An isoleucine near the start of a helix, just past a glycine-rich loop, gives a hydrophobic landmark to an otherwise largely polar site on the target, a predicted Fe-Mo cluster-binding protein of the NifX family from Clostridiaceae. The binder is an 88-residue helical minibinder. All structures and effects described here come from computation, and none from experiment.

Target sequence: MKICITSTQDNKDSLVDLRFGRCQYFAIYDDEAKEFDFIPNPGIKSMQGAGITAAQEIINMKIDVVITGKLGPNAMKLLKGSDIKIYSLEKATIQEAVKSFKENNLTEVTSSVPAHFGMGGRS

Starting binder sequence: EEEEEIIEEITTQAILFFIRFRKRAQGSASSAFMRRFLREFRRFFRRIFRRLLRNRGGGFSEEQTRRIMDRAADRAEEVMADMFRRLQ

The predicted pose of the binder on its target:
């Protein structure tokens, strides 16, 4: 399983970068190897659609989970459309983010489907 | 500004269209499959572009519409070329 955390810097002491599309780095945690790898976010140089460019790179890296702050609607659609799980976390290091995810302490961000009077979350 | 939002939304839809298509390709694509994909995508792109312009209330000149279409097509082509390259 590979977890991408949007990161302010390229080291394990980095904070989660709250900006998905314009984060400085992707911190890629390989849960099998128990290691971080850091990749500069190509979206930061994008003149058009930083969130789209960032999401496309994440999809191409075959990431299973994203932990970040806020996402725009286009980035959300892309990640959800690729079956990537999204979690939001603020004021944490990337190491704390991995720990919180593995302990099931994060709530998945989903496309909200408003509760409907006849549907009750079944459909 | 509004032009940029349209281009971004079309680009997002193009990527989603490709992702659904790639699931059928299962990691490879023949040239015949590629030609079919491009034909279907062209029709999809025209439908989505018209819908997005209509939903934004119109008011775009012919020149603005052509520019937006050209930019959106260029962006979609760039994205799809990158995604196909990564496929094989």
């Amino acid at each position: 399983m590979k977890i991408c955390i949007t990161s302010t810097q390229d080291n394990k002491d980095s904070l989660v970068d709250l900006r998905f599309g314009r984060c400085q780095y992707f911190a890629i945690y390989d849960d099998e190897a128990k290691e971080f790898d850091f990749i500069p976010n190509p979206g930061i140089k994008s003149m058009q659609g930083a969130g789209i460019t960032a999401a496309q790179e994440i999809i191409n890296m075959k990431i299973d989970v994203v932990i970040t702050g806020k996402l725009g609607p286009n980035a959300m659609k892309l990640l959800k459309g690729s079956d990537i799980k999204i979690y939001s976390l603020e004021k944490a290091t990337i190491q704390e983010a991995v720990k919180s995810f593995k302990e099931n302490n994060l709530t998945e961000v989903t496309s909200s489907v408003p509760a409907h009077f006849g549907m009750g979350g079944r459909s | 500004e509004e032009e940029e939002e349209i281009i971004e939304e079309i680009t997002t839809q193009a990527i989603l269209f490709f992702i659904r298509f790639r699931k059928r390709a299962q990691g490879s694509a023949s040239s015949a499959f590629m030609r079919r994909f491009l034909r279907e995508f062209r029709r999809f792109f025209r439908r989505i572009f018209r819908r997005l312009l209509r939903n934004r209330g119109g008011g775009f000149s012919e020149e603005q519409t052509r520019r937006i279409m050209d930019r959106a097509a260029d962006r979609a082509e760039e994205v799809m070329a990158d995604m196909f390259r990564r496929l094989q």

At the outset, the binder's first helix lays E8 and T11 against that isoleucine, target I52, and T12, I15 and L16 against target L78. Binder K23 and R86 form salt bridges with target D83 and E57, respectively. Each candidate carries substitutions in the binder and is compared with the working design, the best found up to that point.

For the E8L/I19L candidate, we would expect binding on par with the working design, which is retained. Leucine at position 8 still rests on target I52 but cannot make the glutamate's hydrogen bond to the backbone of target G49. L19 settles against target I59, which I19 only grazed. Elsewhere, binder E9 gains a salt bridge to target K77 while K23 loses its own, so gains and losses may cancel.

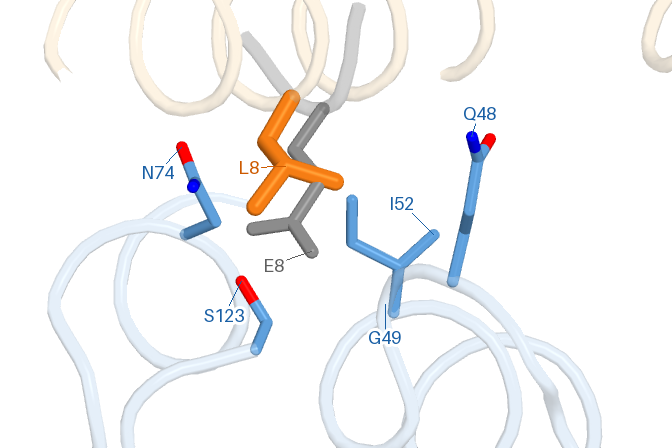
E8L is shown near target G49 and I52, with the old side chain gray, the new one orange and target residues blue. Throughout, dashed lines are the polar contacts of just the one model drawn; the description keeps to bonds found in a majority of the models.

T12Q/R86H is evaluated next, and is predicted to be a far looser binder. Binder T12 had hydrogen-bonded to target N74 while nestling against K77 and L78, and R86 had paired with target E57. The candidate has no reliable placement on the target, so its contacts cannot be read. Glutamine may be too long for the threonine's niche, and histidine too short and weakly charged to replace arginine.

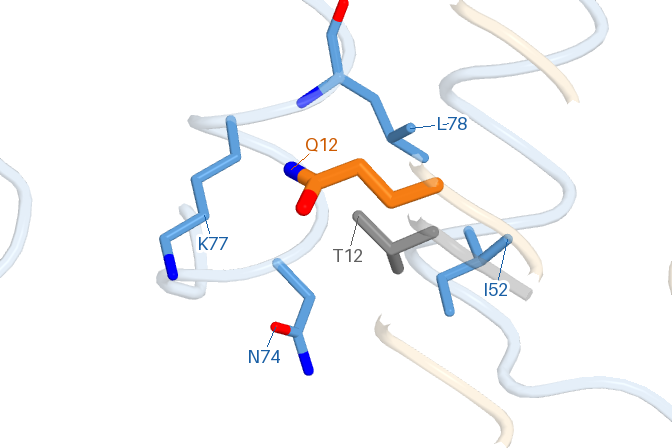
T12Q is shown with target N74, K77 and L78.

The model indicates that T11P/R86L greatly weakens the interface. No dependable pose emerges. Proline probably distorts the first helix just where T11 met target I52, while leucine in the third helix cannot form a salt bridge with target E57. Either could account for the loss.

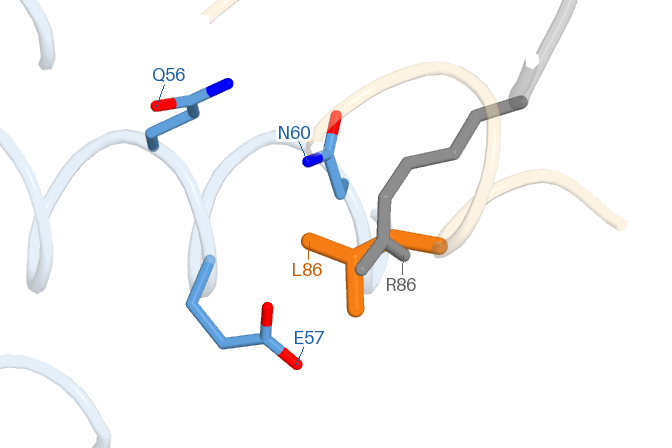
R86L, laid onto the earlier design's pose, is shown with target Q56, E57 and N60.

With R71Y/R86T, we would expect weaker binding than the working design's. Binder R71 only brushed target Q48, whereas R86 engaged target E57 and N60. The loss of R86 is therefore the likelier cause, although the new pose is too uncertain to confirm it.

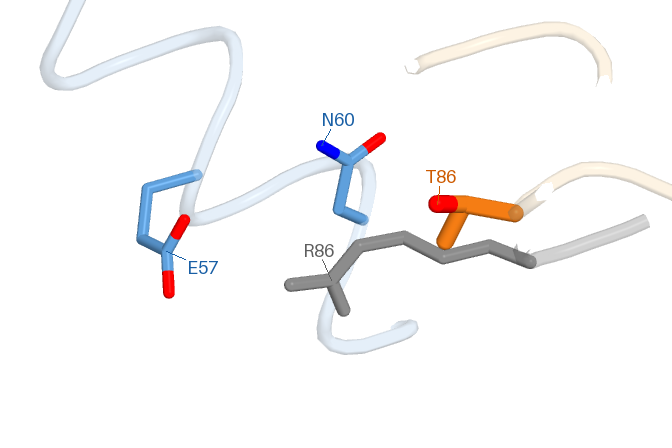
R86T is shown with target E57 and N60.

When E4V/T12Q is evaluated, the predicted result is a much looser binder, without a settled pose. Binder E4 made only glancing contact with target Q48. Both candidates carrying T12Q fare very poorly, which suggests, without isolating the effect, that the space beside target N74 and L78 suits a compact side chain bearing a hydroxyl.

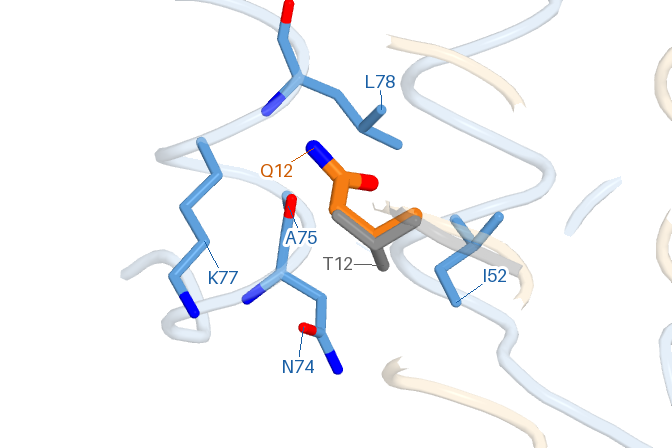
T12Q, laid onto the earlier design's pose, is shown with target N74, K77 and L78.

According to the model, K23Y/R75G sharply weakens the interface. Tyrosine lacks the charge that paired K23 with target D83. Binder R75 lay only lightly against target Q48 and T53, but glycine may destabilize the third helix. With no trustworthy pose, these explanations cannot be separated.

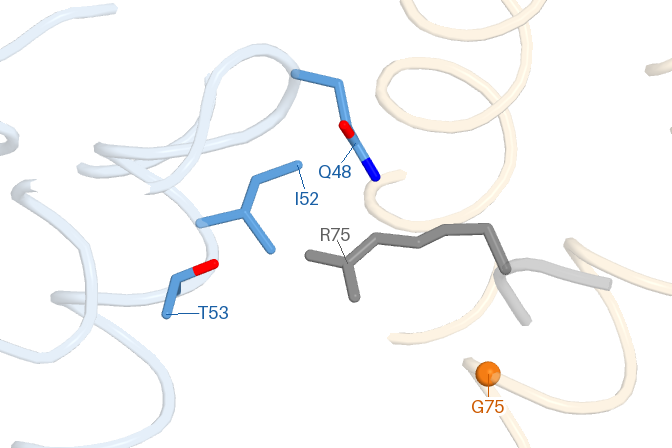
R75G is shown with target Q48, I52 and T53.

For E63A/V79T, expected binding is about unchanged, and the working design stays. Neither glutamate nor alanine at binder position 63 holds a contact with the target. Threonine at position 79, similar in shape to valine, skims target Q56 just as valine did.

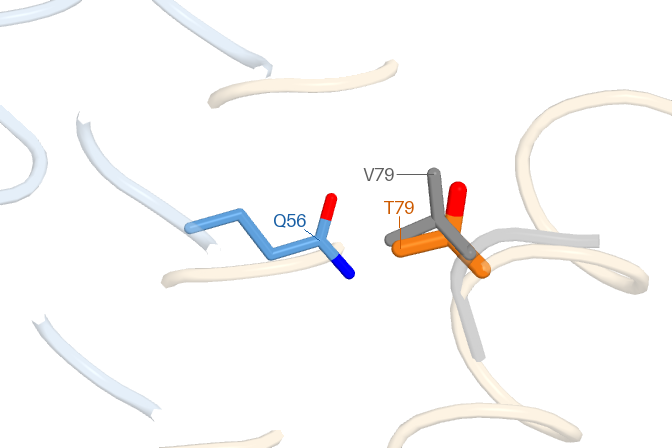
V79T is shown with target Q56.

The candidate E8F/I19Y is predicted to bind far more loosely. It cannot be placed with confidence. Phenylalanine gives up the hydrogen bond to target G49, but so did leucine, which was tolerated alongside L19. Aromatic bulk is thus a more plausible cause, either beside target I52 or where binder position 19 approaches target I59, G81 and S82.

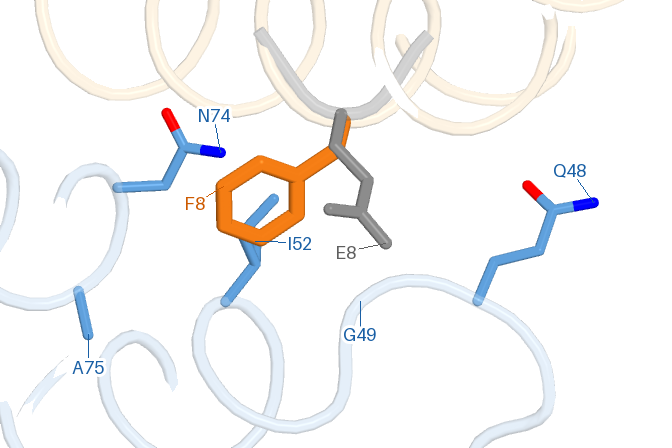
E8F, laid onto the earlier design's pose, is shown with target Q48, G49 and I52.

In the model, E8M/D82Y weakens the interface. Methionine cannot reproduce the glutamate's bond to target G49, and tyrosine puts a large ring where binder D82 just reached target Q56 and N60. The pose is unreliable, so the contacts do not show which matters more.

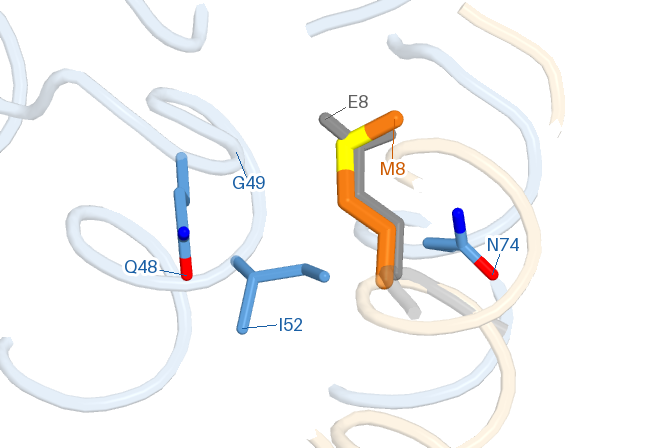
E8M is shown with target Q48, G49 and I52.

For E4D/E8D, we would expect much stronger binding, and this candidate becomes the working design. Both substitutions keep the negative charge and shorten the side chain by one methylene. D4 now lies against target Q48 and shares a backbone hydrogen bond with it, where E4 hardly reached it. D8 exchanges the bond to target G49 for one to Q48, while staying on I52. The shorter acids appear to fit this loop more closely, although neither can be credited alone.

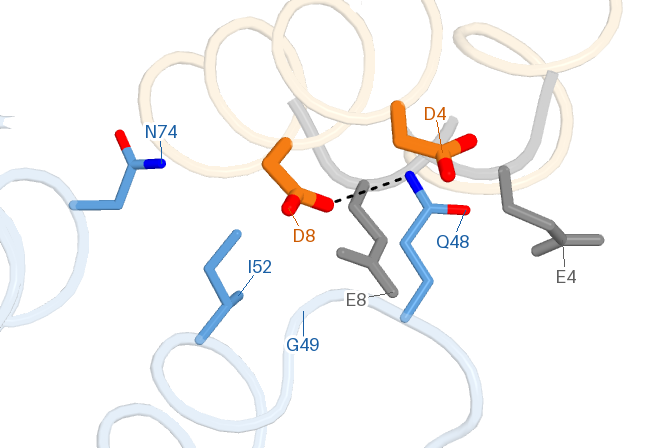
E8D and E4D are shown with target Q48, G49 and I52.

Evaluation of R71L/R86H predicts a looser binder than the new working design. Binder R71, which now hydrogen-bonds to target Q48, gives way to a leucine with no lasting contact. H86 still leans on target N60 but loses the salt bridge to E57. A new hydrogen bond from binder D82 to target N60 seems insufficient compensation.

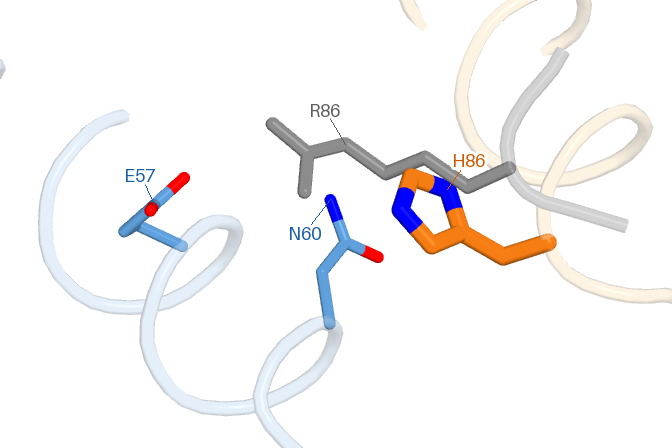
R86H is shown with target E57 and N60.

The model has I7L/Q13L weakening the interface severely. Binder I7 and Q13 made only marginal contact with target Q48 and K77, respectively, and neither leucine keeps it. Backbone hydrogen bonds from binder D4 to target Q48 and from binder V79 to target Q56 also disappear. The local changes seem too small for so large an effect, which may instead reflect a shift in how the helices sit.

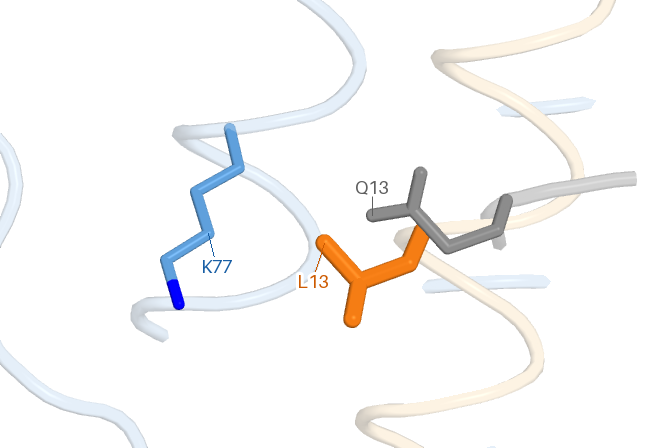
Q13L is shown with target K77.

For L16K/R86D, we would expect far weaker binding. Binder L16 had covered target K77, L78 and G81, and lysine would bring a positive charge up to K77. Aspartate at position 86 would likewise face the negative E57 of the target. Repulsion at both sites is a reasonable inference, though no credible pose is available to check it.

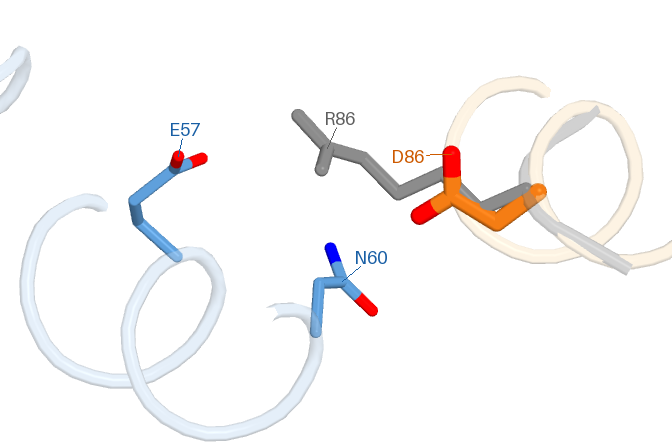
R86D, laid onto the earlier design's pose, is shown with target E57 and N60.

D4Q/D8L yields what is predicted to be a much looser binder. Q4 hydrogen-bonds to target Q48, but the aspartate's backbone bond and close packing are gone. L8 keeps contact with target I52 and loses the bond to Q48. Leucine was an acceptable replacement for E8 earlier, but here it displaces one of a pair of aspartates that apparently contribute much more.

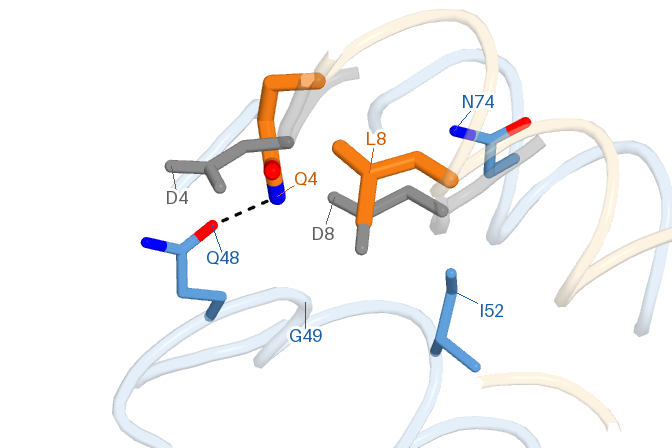
D8L and D4Q are shown with target Q48, G49 and I52.

The model finds that L16Y/R71Q strengthens the interface, and both substitutions are carried forward. Y16 lies along target K77 and G81, giving up the leucine's contact with L78; an aromatic ring can suit both a lysine's aliphatic stem and the backbone exposed at a glycine. Nearby, binder I19 closes onto target S82, and R20 hydrogen-bonds to the backbone of target G81. These gains seem to outweigh the loss of the bonds from binder R71 to target Q48 and from binder V79 to target Q56.

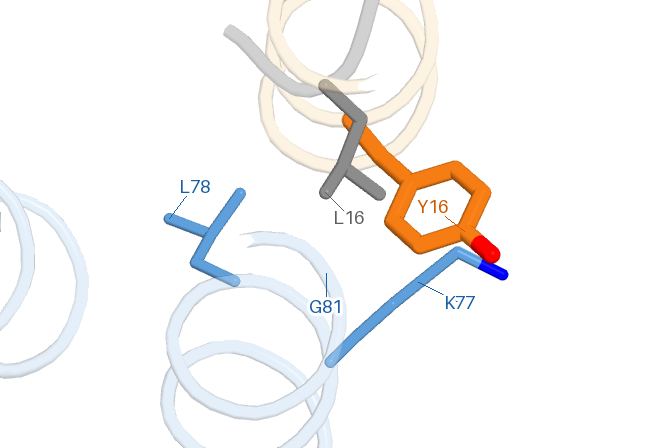
L16Y is shown with target K77, L78 and G81.

With E9D/N55Q, we would expect stronger binding than the working design's, which this candidate replaces. D9 only grazes target N74, as E9 did, and now also R122. Position 55, in the binder's second helix, has no persistent target contact with either residue. Binder L87 newly rests on target I59 and N60, but the contacts at the substituted positions do not explain the gain.

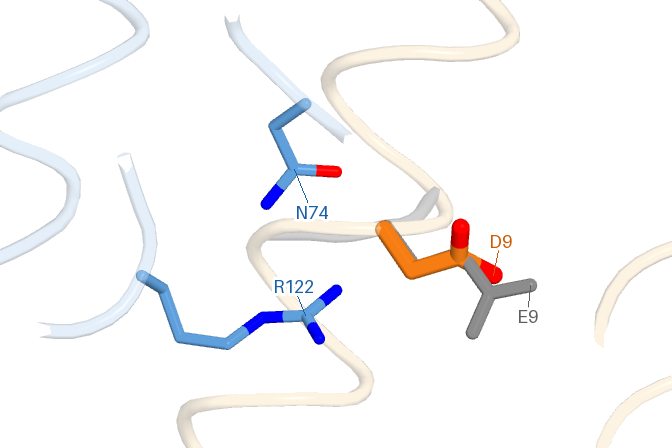
E9D is shown with target N74 and R122.

This candidate is the best overall, combining E4D/E8D/E9D/L16Y/N55Q/R71Q. Its interface is modelled with confidence, and it is predicted to bind far better than the starting design.

Final binder sequence: EEEDEIIDDITTQAIYFFIRFRKRAQGSASSAFMRRFLREFRRFFRRIFRRLLRQRGGGFSEEQTRRIMDQAADRAEEVMADMFRRLQ

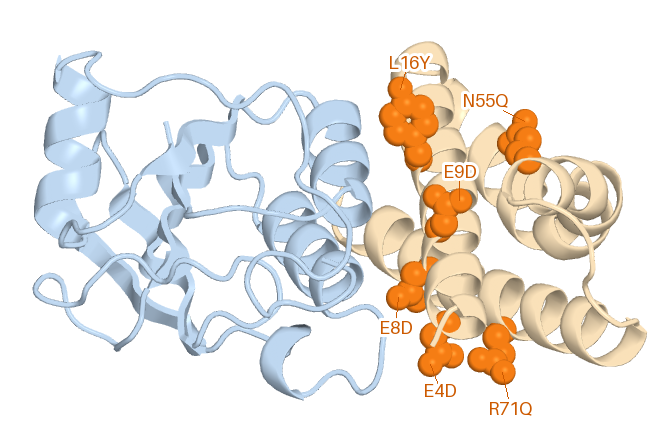
The whole final complex is shown with the target pale blue, the binder pale orange and the side chains that differ from the start as orange spheres.

The predictions favor a binder whose first helix runs from target Q48 to D83. Short acids at binder positions 4 and 8 engage Q48, while D8 and T11 cover target I52. A compact threonine at position 12 bonds to target N74 and, with I15, covers L78. Tyrosine at position 16 lies over target K77 and G81, an aliphatic residue at 19 meets G81 and S82, and the basic R20 and K23 pair with target D83.

On the binder's third helix, R75 bonds to target T53 and the backbone of Q48 and G49, and D82 to target Q56 and N60. Binder V79, M83 and the following L87 supply nonpolar contact along target Q56, I59 and N60. The predictions also favor arginine at position 86, opposite target E57, since every candidate lacking it fares worse.

Because substitutions come in pairs, the cautions apply strictly to the combinations tried. The predictions disfavor aromatic bulk at binder positions 8 and 19, glutamine at 12, leucines at 7 and 13, proline or glycine within the contacting helices, and like charges facing target K77 and E57.